# Side-chain substitutions in a minibinder against acyl carrier protein

The target was an acyl carrier protein from Actinomycetota.

Target sequence: MATTEEIRAQLAELVNDVAGTPVEDVQLDKSFVDDLDVDSLAMVEIIVGCEEKFGVTIPDEESKNLKTVGDAVAYIEAHS

Starting minibinder sequence: MSARERRRLRRFLRLFFARLRDPRVTERMVRRLVADHPGVDLRIARARAARYVRLEGNARARRNFRRLGRILDR

Folding the sequences together gives this model.
Amino acid sequence: MATTEEIRAQLAELVNDVAGTPVEDVQLDKSFVDDLDVDSLAMVEIIVGCEEKFGVTIPDEESKNLKTVGDAVAYIEAHS
Amino acid sequence: MSARERRRLRRFLRLFFARLRDPRVTERMVRRLVADHPGVDLRIARARAARYVRLEGNARARRNFRRLGRILDR
């Protein structure tokens, strides 16, 4: 069972791969758009990457609710 | 999908969305873009593009995707 920090670390690698964001900047309290400058195309790719990497499904309506790194990690925890 | 295939797909999608936002985009321009990226799985690209158009909320991109998205079926 993956811990919160394990999921965050894997998500940070994904965000770095997709958007170039330094891994150390991808912390739970950071907003993808406002703090990490993730644009909307990168955000779609991050969502798809999360689905593939963590074996979860993230419907469009849930995707809109994933504003911070912590939101994404919590979603993955609850559905993986 | 390999890392190389993912990078190829992302590059194509960024260019495709730039075209969908262009008020002057034509079918010929999209066909040329497709021809320039023969390694891209167009079925996956279309599915990804549809999701992006739904989430982005850009009206021009939605209109142009309705008009031009089927080119990715070929």
């Amino acid at each position: 069972m993956a811990t919160t920090e394990e999921i965050r670390a894997q998500l940070a690698e994904l965000v770095n791969d997709v958007a170039g964001t330094p891994v150390e900047d991808v912390q739970l309290d950071k907003s993808f758009v406002d703090d990490l400058d993730v644009d909307s195309l990168a955000m779609v790719e991050i969502i798809v990457g999360c689905e593939e990497k963590f074996g979860v499904t993230i419907p469009d309506e849930e995707s809109k609710n994933l504003k911070t790194v912590g939101d994404a990690v919590a979603y993955i925890e609850a559905h993986s | 999908m390999s890392a190389r295939e993912r990078r190829r797909l992302r590059r194509f999608l960024r260019l495709f969305f730039a075209r969908l936002r262009d008020p002057r985009v034509t079918e010929r321009m999209v066909r040329r873009l497709v021809a320039d990226h023969p390694g891209v799985d167009l079925r996956i690209a279309r599915a990804r593009a549809a999701r992006y158009v739904r989430l982005e909320g850009n009206a021009r991109a939605r209109r142009n995707f309705r008009r031009l998205g089927r080119i990715l079926d070929r």

All structures and outcomes here were predicted rather than measured, and real binding may differ.

## Arg51→Ala

The Arg51→Ala variant, altered in the binder's third helix, ranked far worse than the starting design. Arg51 had formed salt bridges with the target's Glu51 and Asp60 and a hydrogen bond to the backbone of its Ile58. With alanine, the binder could not be placed reliably, which suggested that the long, charged side chain served as an anchor. The starting sequence remained the working design.

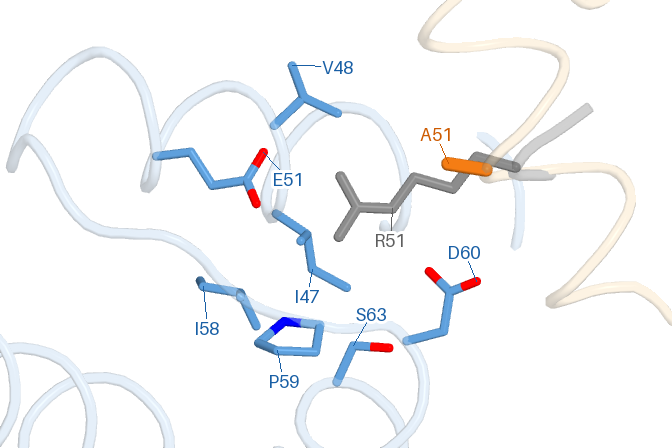
Arg51→Ala, with the old side chain in gray, the new one in orange and target residues, including Glu51, Ile58 and Asp60, in blue. Dashes in these pictures mark polar contacts in a single prediction; the text counts only contacts that most of the models share.

## Arg48→Val + Arg54→Met

Combining Arg48→Val + Arg54→Met in helix 3 reduced predicted binding. Val48 preserved the packing against the target's Glu45 and Val48 and added Val44, but could not replace the arginine's salt bridge to Glu45. Met54 lost the bridge to target Asp60 and found no lasting partner.

The binder also shifted: its first helix made new contacts with target Asp17, Val18 and Glu45, while its Arg14 and Phe17 left target Leu41. The lost charge pairs were a plausible cause, although the cost could not be divided between the substitutions. Neither was kept.

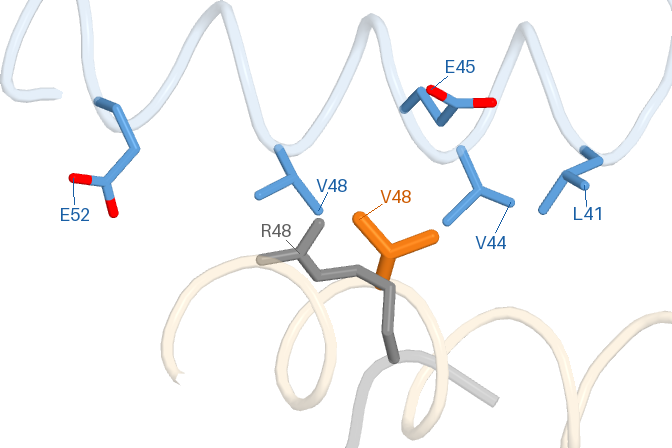
Arg48→Val beside target Val44, Glu45 and Val48.

## Arg54→Ile

Arg54→Ile scored far below the working design and was discarded. Arg54 had paired with target Asp60, and the isoleucine variant yielded no dependable model of the complex. Both hydrophobic replacements at this position had removed that pairing, consistent with a preference for positive charge. The contacts did not explain why this variant suffered more than the one containing methionine.

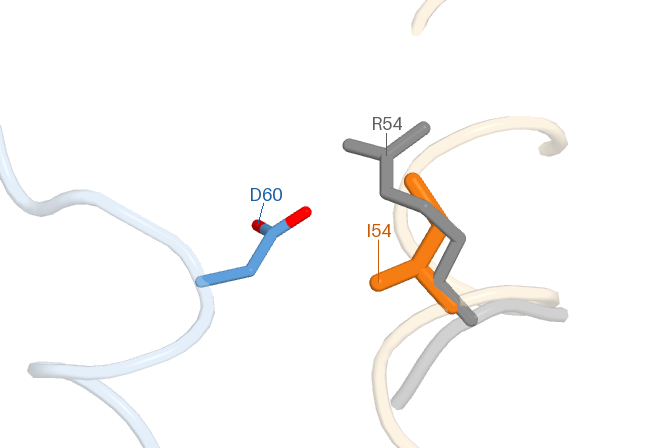
Arg54→Ile beside target Asp60.

## Tyr52→Ala

With Tyr52→Ala in helix 3, the modelled interaction got stronger. Tyrosine had hydrogen-bonded to target Ser40 and lain against Ser40, Leu41 and Val44, whereas alanine touched only Leu41. Nearby packing was redistributed: binder Leu13 replaced Phe17 against target Leu41, and binder Leu55 exchanged target Asp60 for Met43. Removing the bulky ring may have let the hydrophobic surfaces settle together more comfortably. This variant became the working design.

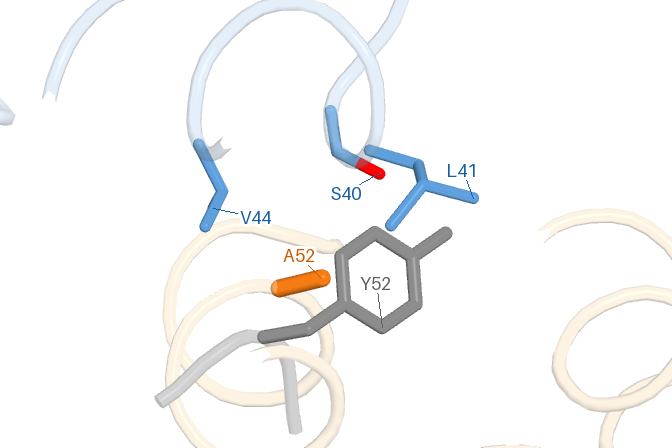
Tyr52→Ala facing target Ser40, Leu41 and Val44.

## Arg51→Ala alongside Ala52

Repeated in the new working design, Arg51→Ala ranked worse. Alanine kept the contact that arginine now made with target Val44, but lost the salt bridges to Glu51 and Asp60 and the backbone hydrogen bond to Ile58. Binder Arg10 also lost its hydrogen bond to the backbone of target Asp17. New packing around target Ser40 and Leu41 apparently could not compensate, and Arg51 stayed.

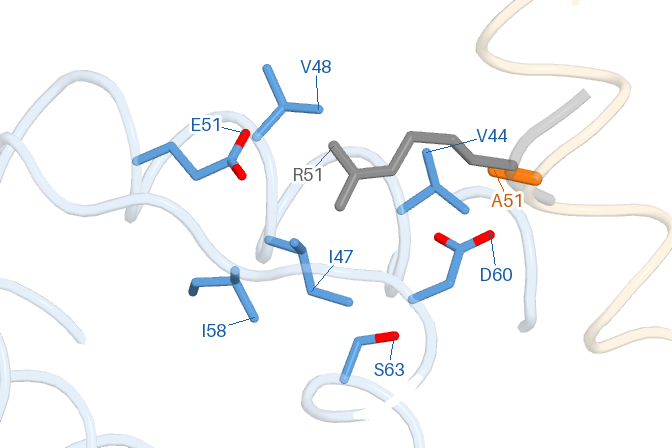
Arg51→Ala among target Val44, Glu51, Ile58 and Asp60.

## Arg21→Thr

Predicted binding was reduced by Arg21→Thr in helix 1. The arginine had only grazed target Ser40, and threonine made no persistent contact. So small a difference at the interface did not account for the result. The substitution was dropped.

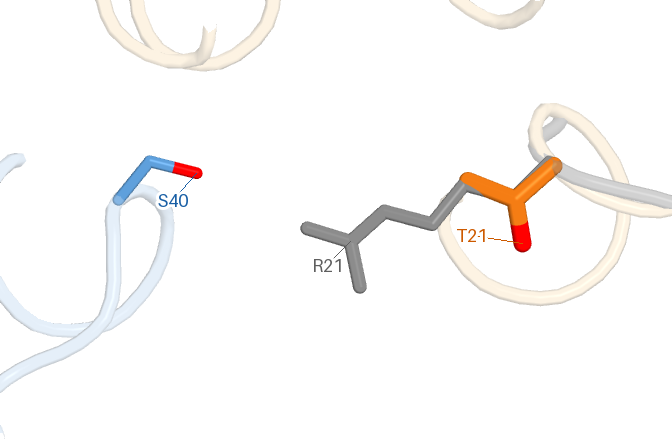
Arg21→Thr near target Ser40.

## Glu56→Met

The Glu56→Met substitution in helix 3 weakened the modelled interaction. Glutamate had hydrogen-bonded to target Ser40, which methionine, a poor hydrogen-bond acceptor, merely brushed. Binder Phe17 regained target Leu41, but binder Leu55 lost target Met43. The carboxylate seemed better suited to this site than a nonpolar chain, and Glu56 was retained.

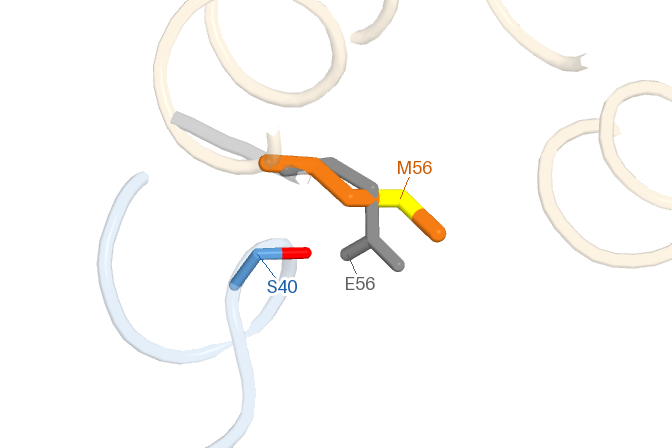
Glu56→Met next to target Ser40.

## Arg6→Lys

Arg6→Lys in helix 1 left predicted binding essentially unchanged. Neither side chain engaged the target consistently, and both carried a positive charge, so the interface probably had little to respond to. The working design kept Arg6.

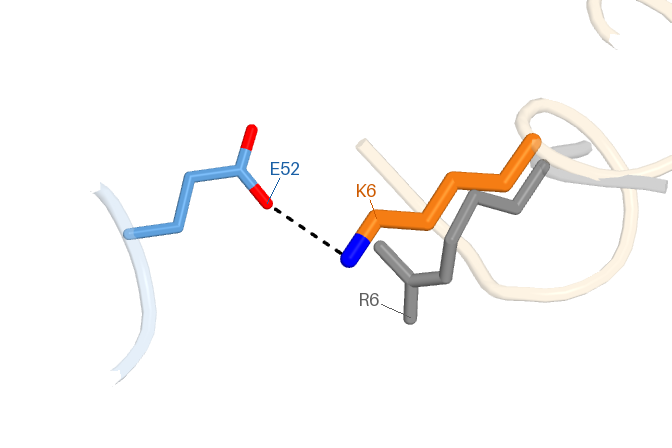
Arg6→Lys shown with target Glu52.

## Leu55→Ile

The Leu55→Ile variant, altered in helix 3, scored below the working design. Leucine had rested against target Met43 and Lys64, while isoleucine made only glancing contact with Val44, Ile47 and Ser63. These side chains are equal in size, but isoleucine branches closer to the backbone, which probably left less of its bulk within reach of the target. Leucine stayed in place.

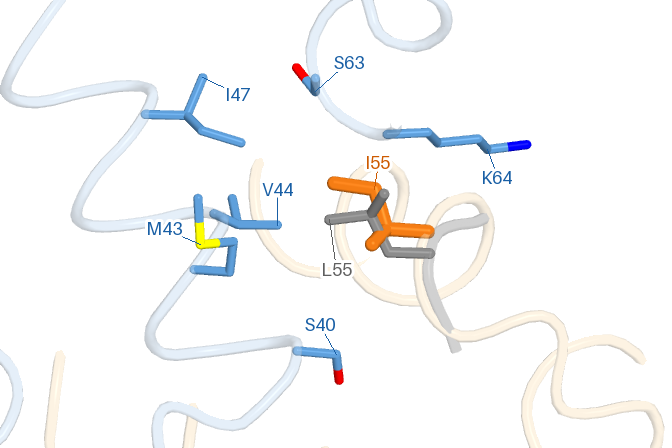
Leu55→Ile among target Met43, Val44, Ile47, Ser63 and Lys64.

## Phe17→Trp

Phe17→Trp in helix 1 greatly improved predicted binding. Phenylalanine had scarcely reached target Ser40 and Leu41, whereas tryptophan packed against both. The larger indole ring appeared to close a gap at the start of this target helix, covering the nonpolar leucine more effectively. Trp17 joined Ala52 in the working design.

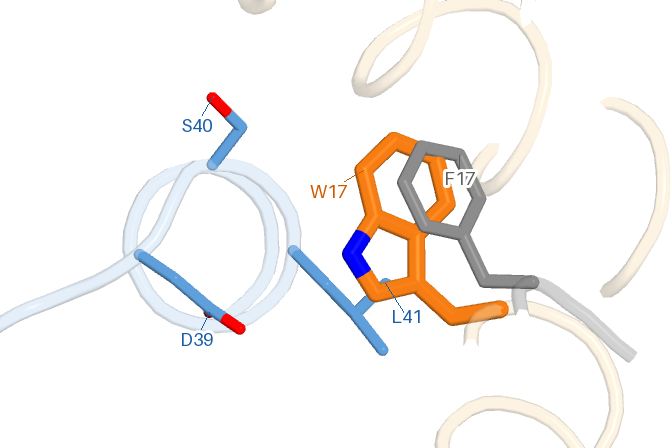
Phe17→Trp beside target Asp39, Ser40 and Leu41.

## Leu55→Phe + Arg62→Glu

The variant carrying Leu55→Phe + Arg62→Glu ranked better. Leu55 had contacted target Ser40, Met43 and Lys64; phenylalanine held on to these and extended over Val44, Ile47 and Ser63. Binder Arg10 also gained packing against target Val18.

Position 62, in the binder's fourth helix, had no stable target contact as either arginine or glutamate. Fuller coverage of a largely hydrophobic patch by Phe55 was therefore the likelier explanation, though an indirect effect of the charge reversal could not be excluded. Both substitutions were carried forward.

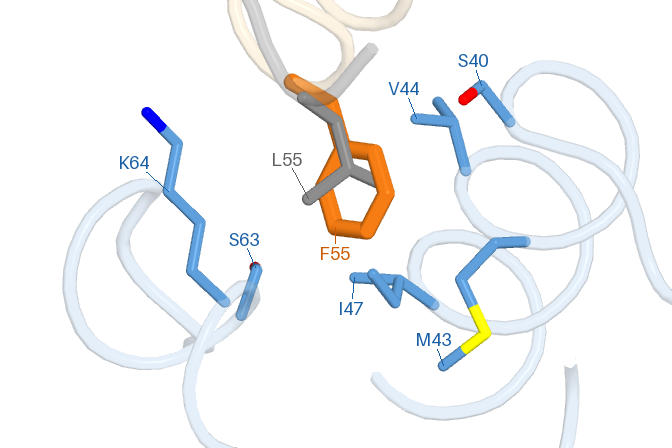
Leu55→Phe among target Ser40, Met43, Val44, Ile47, Ser63 and Lys64.

## Glu56→Gln

After Glu56→Gln, the modelled interaction got weaker. In this working design glutamate simply lay against target Ser40; glutamine did the same and added a hydrogen bond to it. The contacts thus offered no explanation. The lost negative charge may have mattered, perhaps within the arginine-rich binder itself, and glutamate was kept.

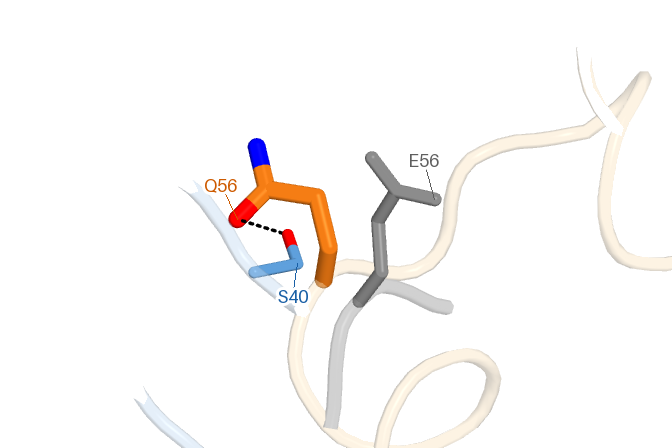
Glu56→Gln next to target Ser40.

## Arg51→Ala + Phe55→Leu

Together, Arg51→Ala + Phe55→Leu scored below the working design. Ala51 still touched target Val44 but gave up the polar links to Glu51, Asp60 and Ile58, and Leu55 covered only Ser40 and Met43 of the phenylalanine's patch. The salt bridge from binder Arg10 to target Glu45 disappeared too, although binder Glu56 regained its hydrogen bond to Ser40. Since Arg51→Ala had been costly alone, this variant did not establish the separate value of Phe55. It was set aside.

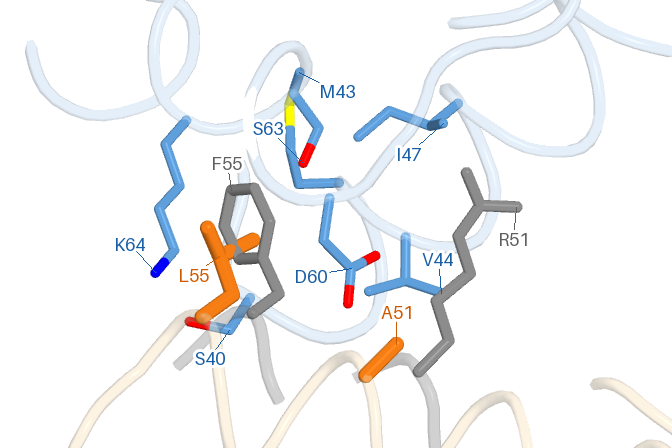
Arg51→Ala + Phe55→Leu with target residues including Ser40, Met43, Val44 and Asp60.

## Arg10→Asn + Trp17→Met

Predicted binding was sharply reduced by Arg10→Asn + Trp17→Met, both in helix 1. Arg10 had formed salt bridges with target Asp17 and Glu45, hydrogen-bonded to the Asp17 backbone and leaned on Asp17 and Val18. The shorter, neutral asparagine managed only a hydrogen bond to Glu45.

Met17 still met target Leu41, as tryptophan had, but helix 3 lost some packing against target Val44 and Glu45. Both the missing charge and the smaller surface of methionine could have contributed. Neither substitution was adopted.

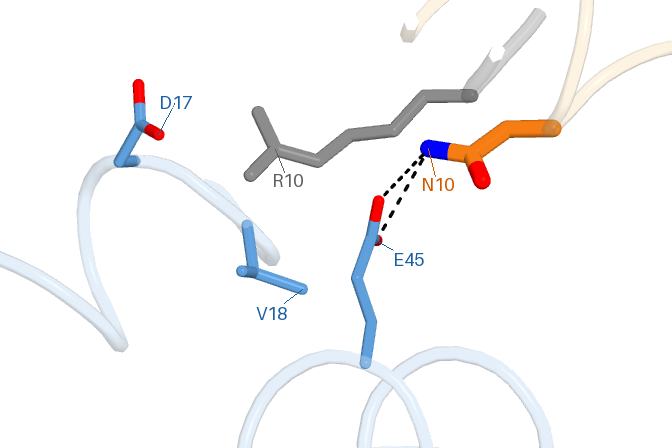
Arg10→Asn near target Asp17, Val18 and Glu45.

## Arg51→Leu

Arg51→Leu ranked far worse than the working design. Like alanine, leucine maintained contact with target Val44 but offered nothing polar to Glu51, Asp60 or the Ile58 backbone. Elsewhere, binder Arg10 lost its bridge to target Glu45, and binder Ala52 and Phe55 came away from target Val44 and Lys64, respectively. Hydrophobic bulk seemed unable to stand in for the guanidinium group at this acidic site, and Arg51 remained.

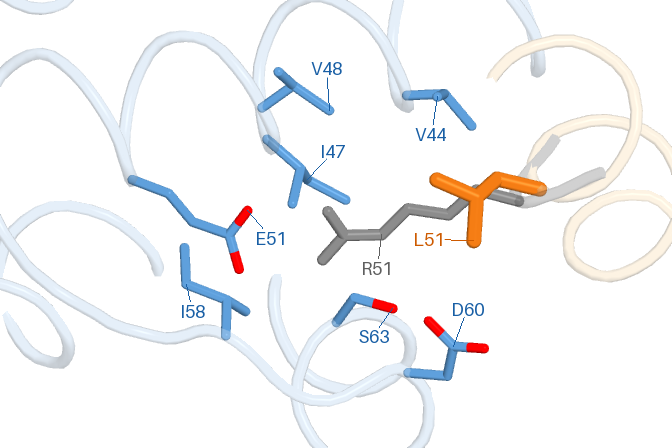
Arg51→Leu among target Val44, Glu51, Ile58 and Asp60.

## Trp17→Phe + Phe55→Ile

The modelled interaction became much weaker with Trp17→Phe + Phe55→Ile. Phe17 still reached target Leu41, but Ile55 retained only Ser40 and Met43, losing Val44, Ile47, Ser63 and Lys64. Binder Arg48 also lost its salt bridge and packing with target Glu45, while binder Ala52 and Glu56 gained contacts with Ser40. The outcome agreed with the earlier single substitutions, which had favored tryptophan at 17 and disfavored isoleucine at 55, so both changes probably played a part. The working design was left as it was.

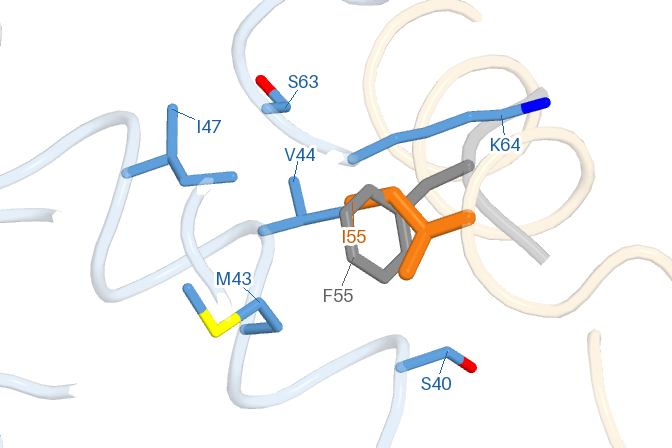
Phe55→Ile among target Ser40, Met43, Val44, Ile47, Ser63 and Lys64.

## Glu56→Tyr

Glu56→Tyr scored far below the working design and was not kept. Tyrosine added target Met43 to the existing Ser40 contact, and new hydrogen bonds ran from binder Arg14 to the target's Val18 backbone and from binder Arg51 to target Ser63. However, binder Arg48, Ala52 and Phe55 lost their packing against target Glu45, Val44 and Ser40, respectively. Like methionine and glutamine, tyrosine removed the negative charge, and its ring may also have disturbed the seating of helix 3.

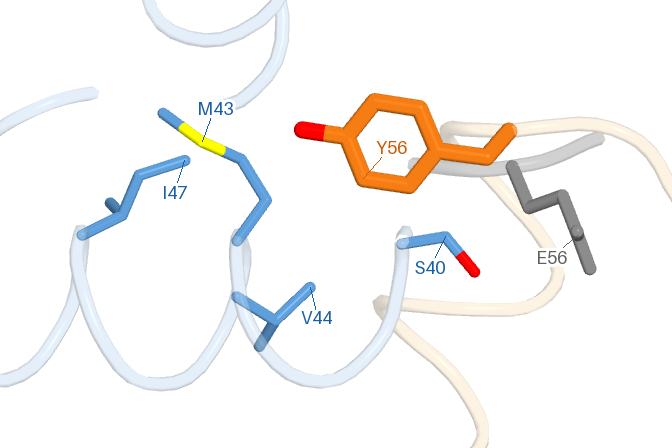
Glu56→Tyr beside target Ser40, Met43, Val44 and Ile47.

## Tyr52→Ala + Phe17→Trp + Leu55→Phe + Arg62→Glu

The best design overall carried these four substitutions. It ranked far better than the starting design, and its interface was predicted with confidence.

Final sequence: MSARERRRLRRFLRLFWARLRDPRVTERMVRRLVADHPGVDLRIARARAARAVRFEGNARAERNFRRLGRILDR

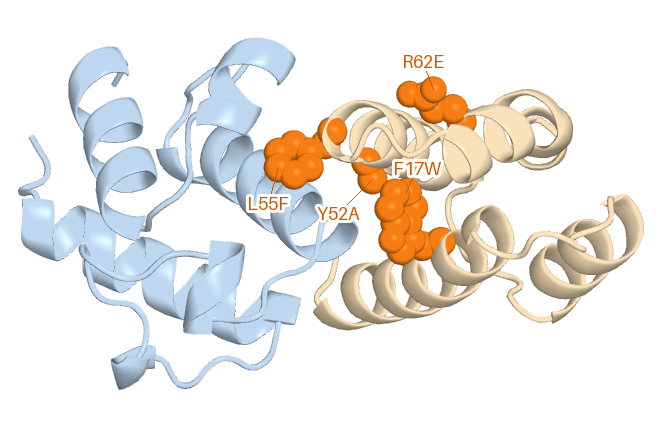
The whole final complex, with the target in pale blue, the binder in pale orange and the side chains that differ from the start as orange spheres.

## What the target wanted from a binder

The predictions favored a closely fitted hydrophobic center, presented by binder helices 1 and 3. Position 17 did best with a large tryptophan over target Leu41, which binder Leu13 also contacted. At position 52, small alanine suited target Leu41 and Val44 better than tyrosine. At position 55, phenylalanine gave the broadest coverage around target Met43, Val44 and Ile47, although its benefit was seen only together with Arg62→Glu.

Around this center, the favored design matched target carboxylates with binder arginines: Arg10 with Asp17 and Glu45, Arg14 with Asp39, Arg48 with Glu45, Arg51 with Glu51 and Asp60, and Arg54 with Asp60. Single substitutions supported Arg51 and Arg54 directly; Arg10 and Arg48 were changed only in combinations, and Arg14 was never varied. Binder Glu56 and Arg21 were also preferred to their replacements, for reasons the contacts left unclear.

The predictions argued against trading the interface arginines for neutral residues, putting β-branched isoleucine at 55, or placing a bulky tyrosine at 52 or 56. An added hydrogen bond was no guarantee of improved predicted binding; shape and charge appeared to be the better guides.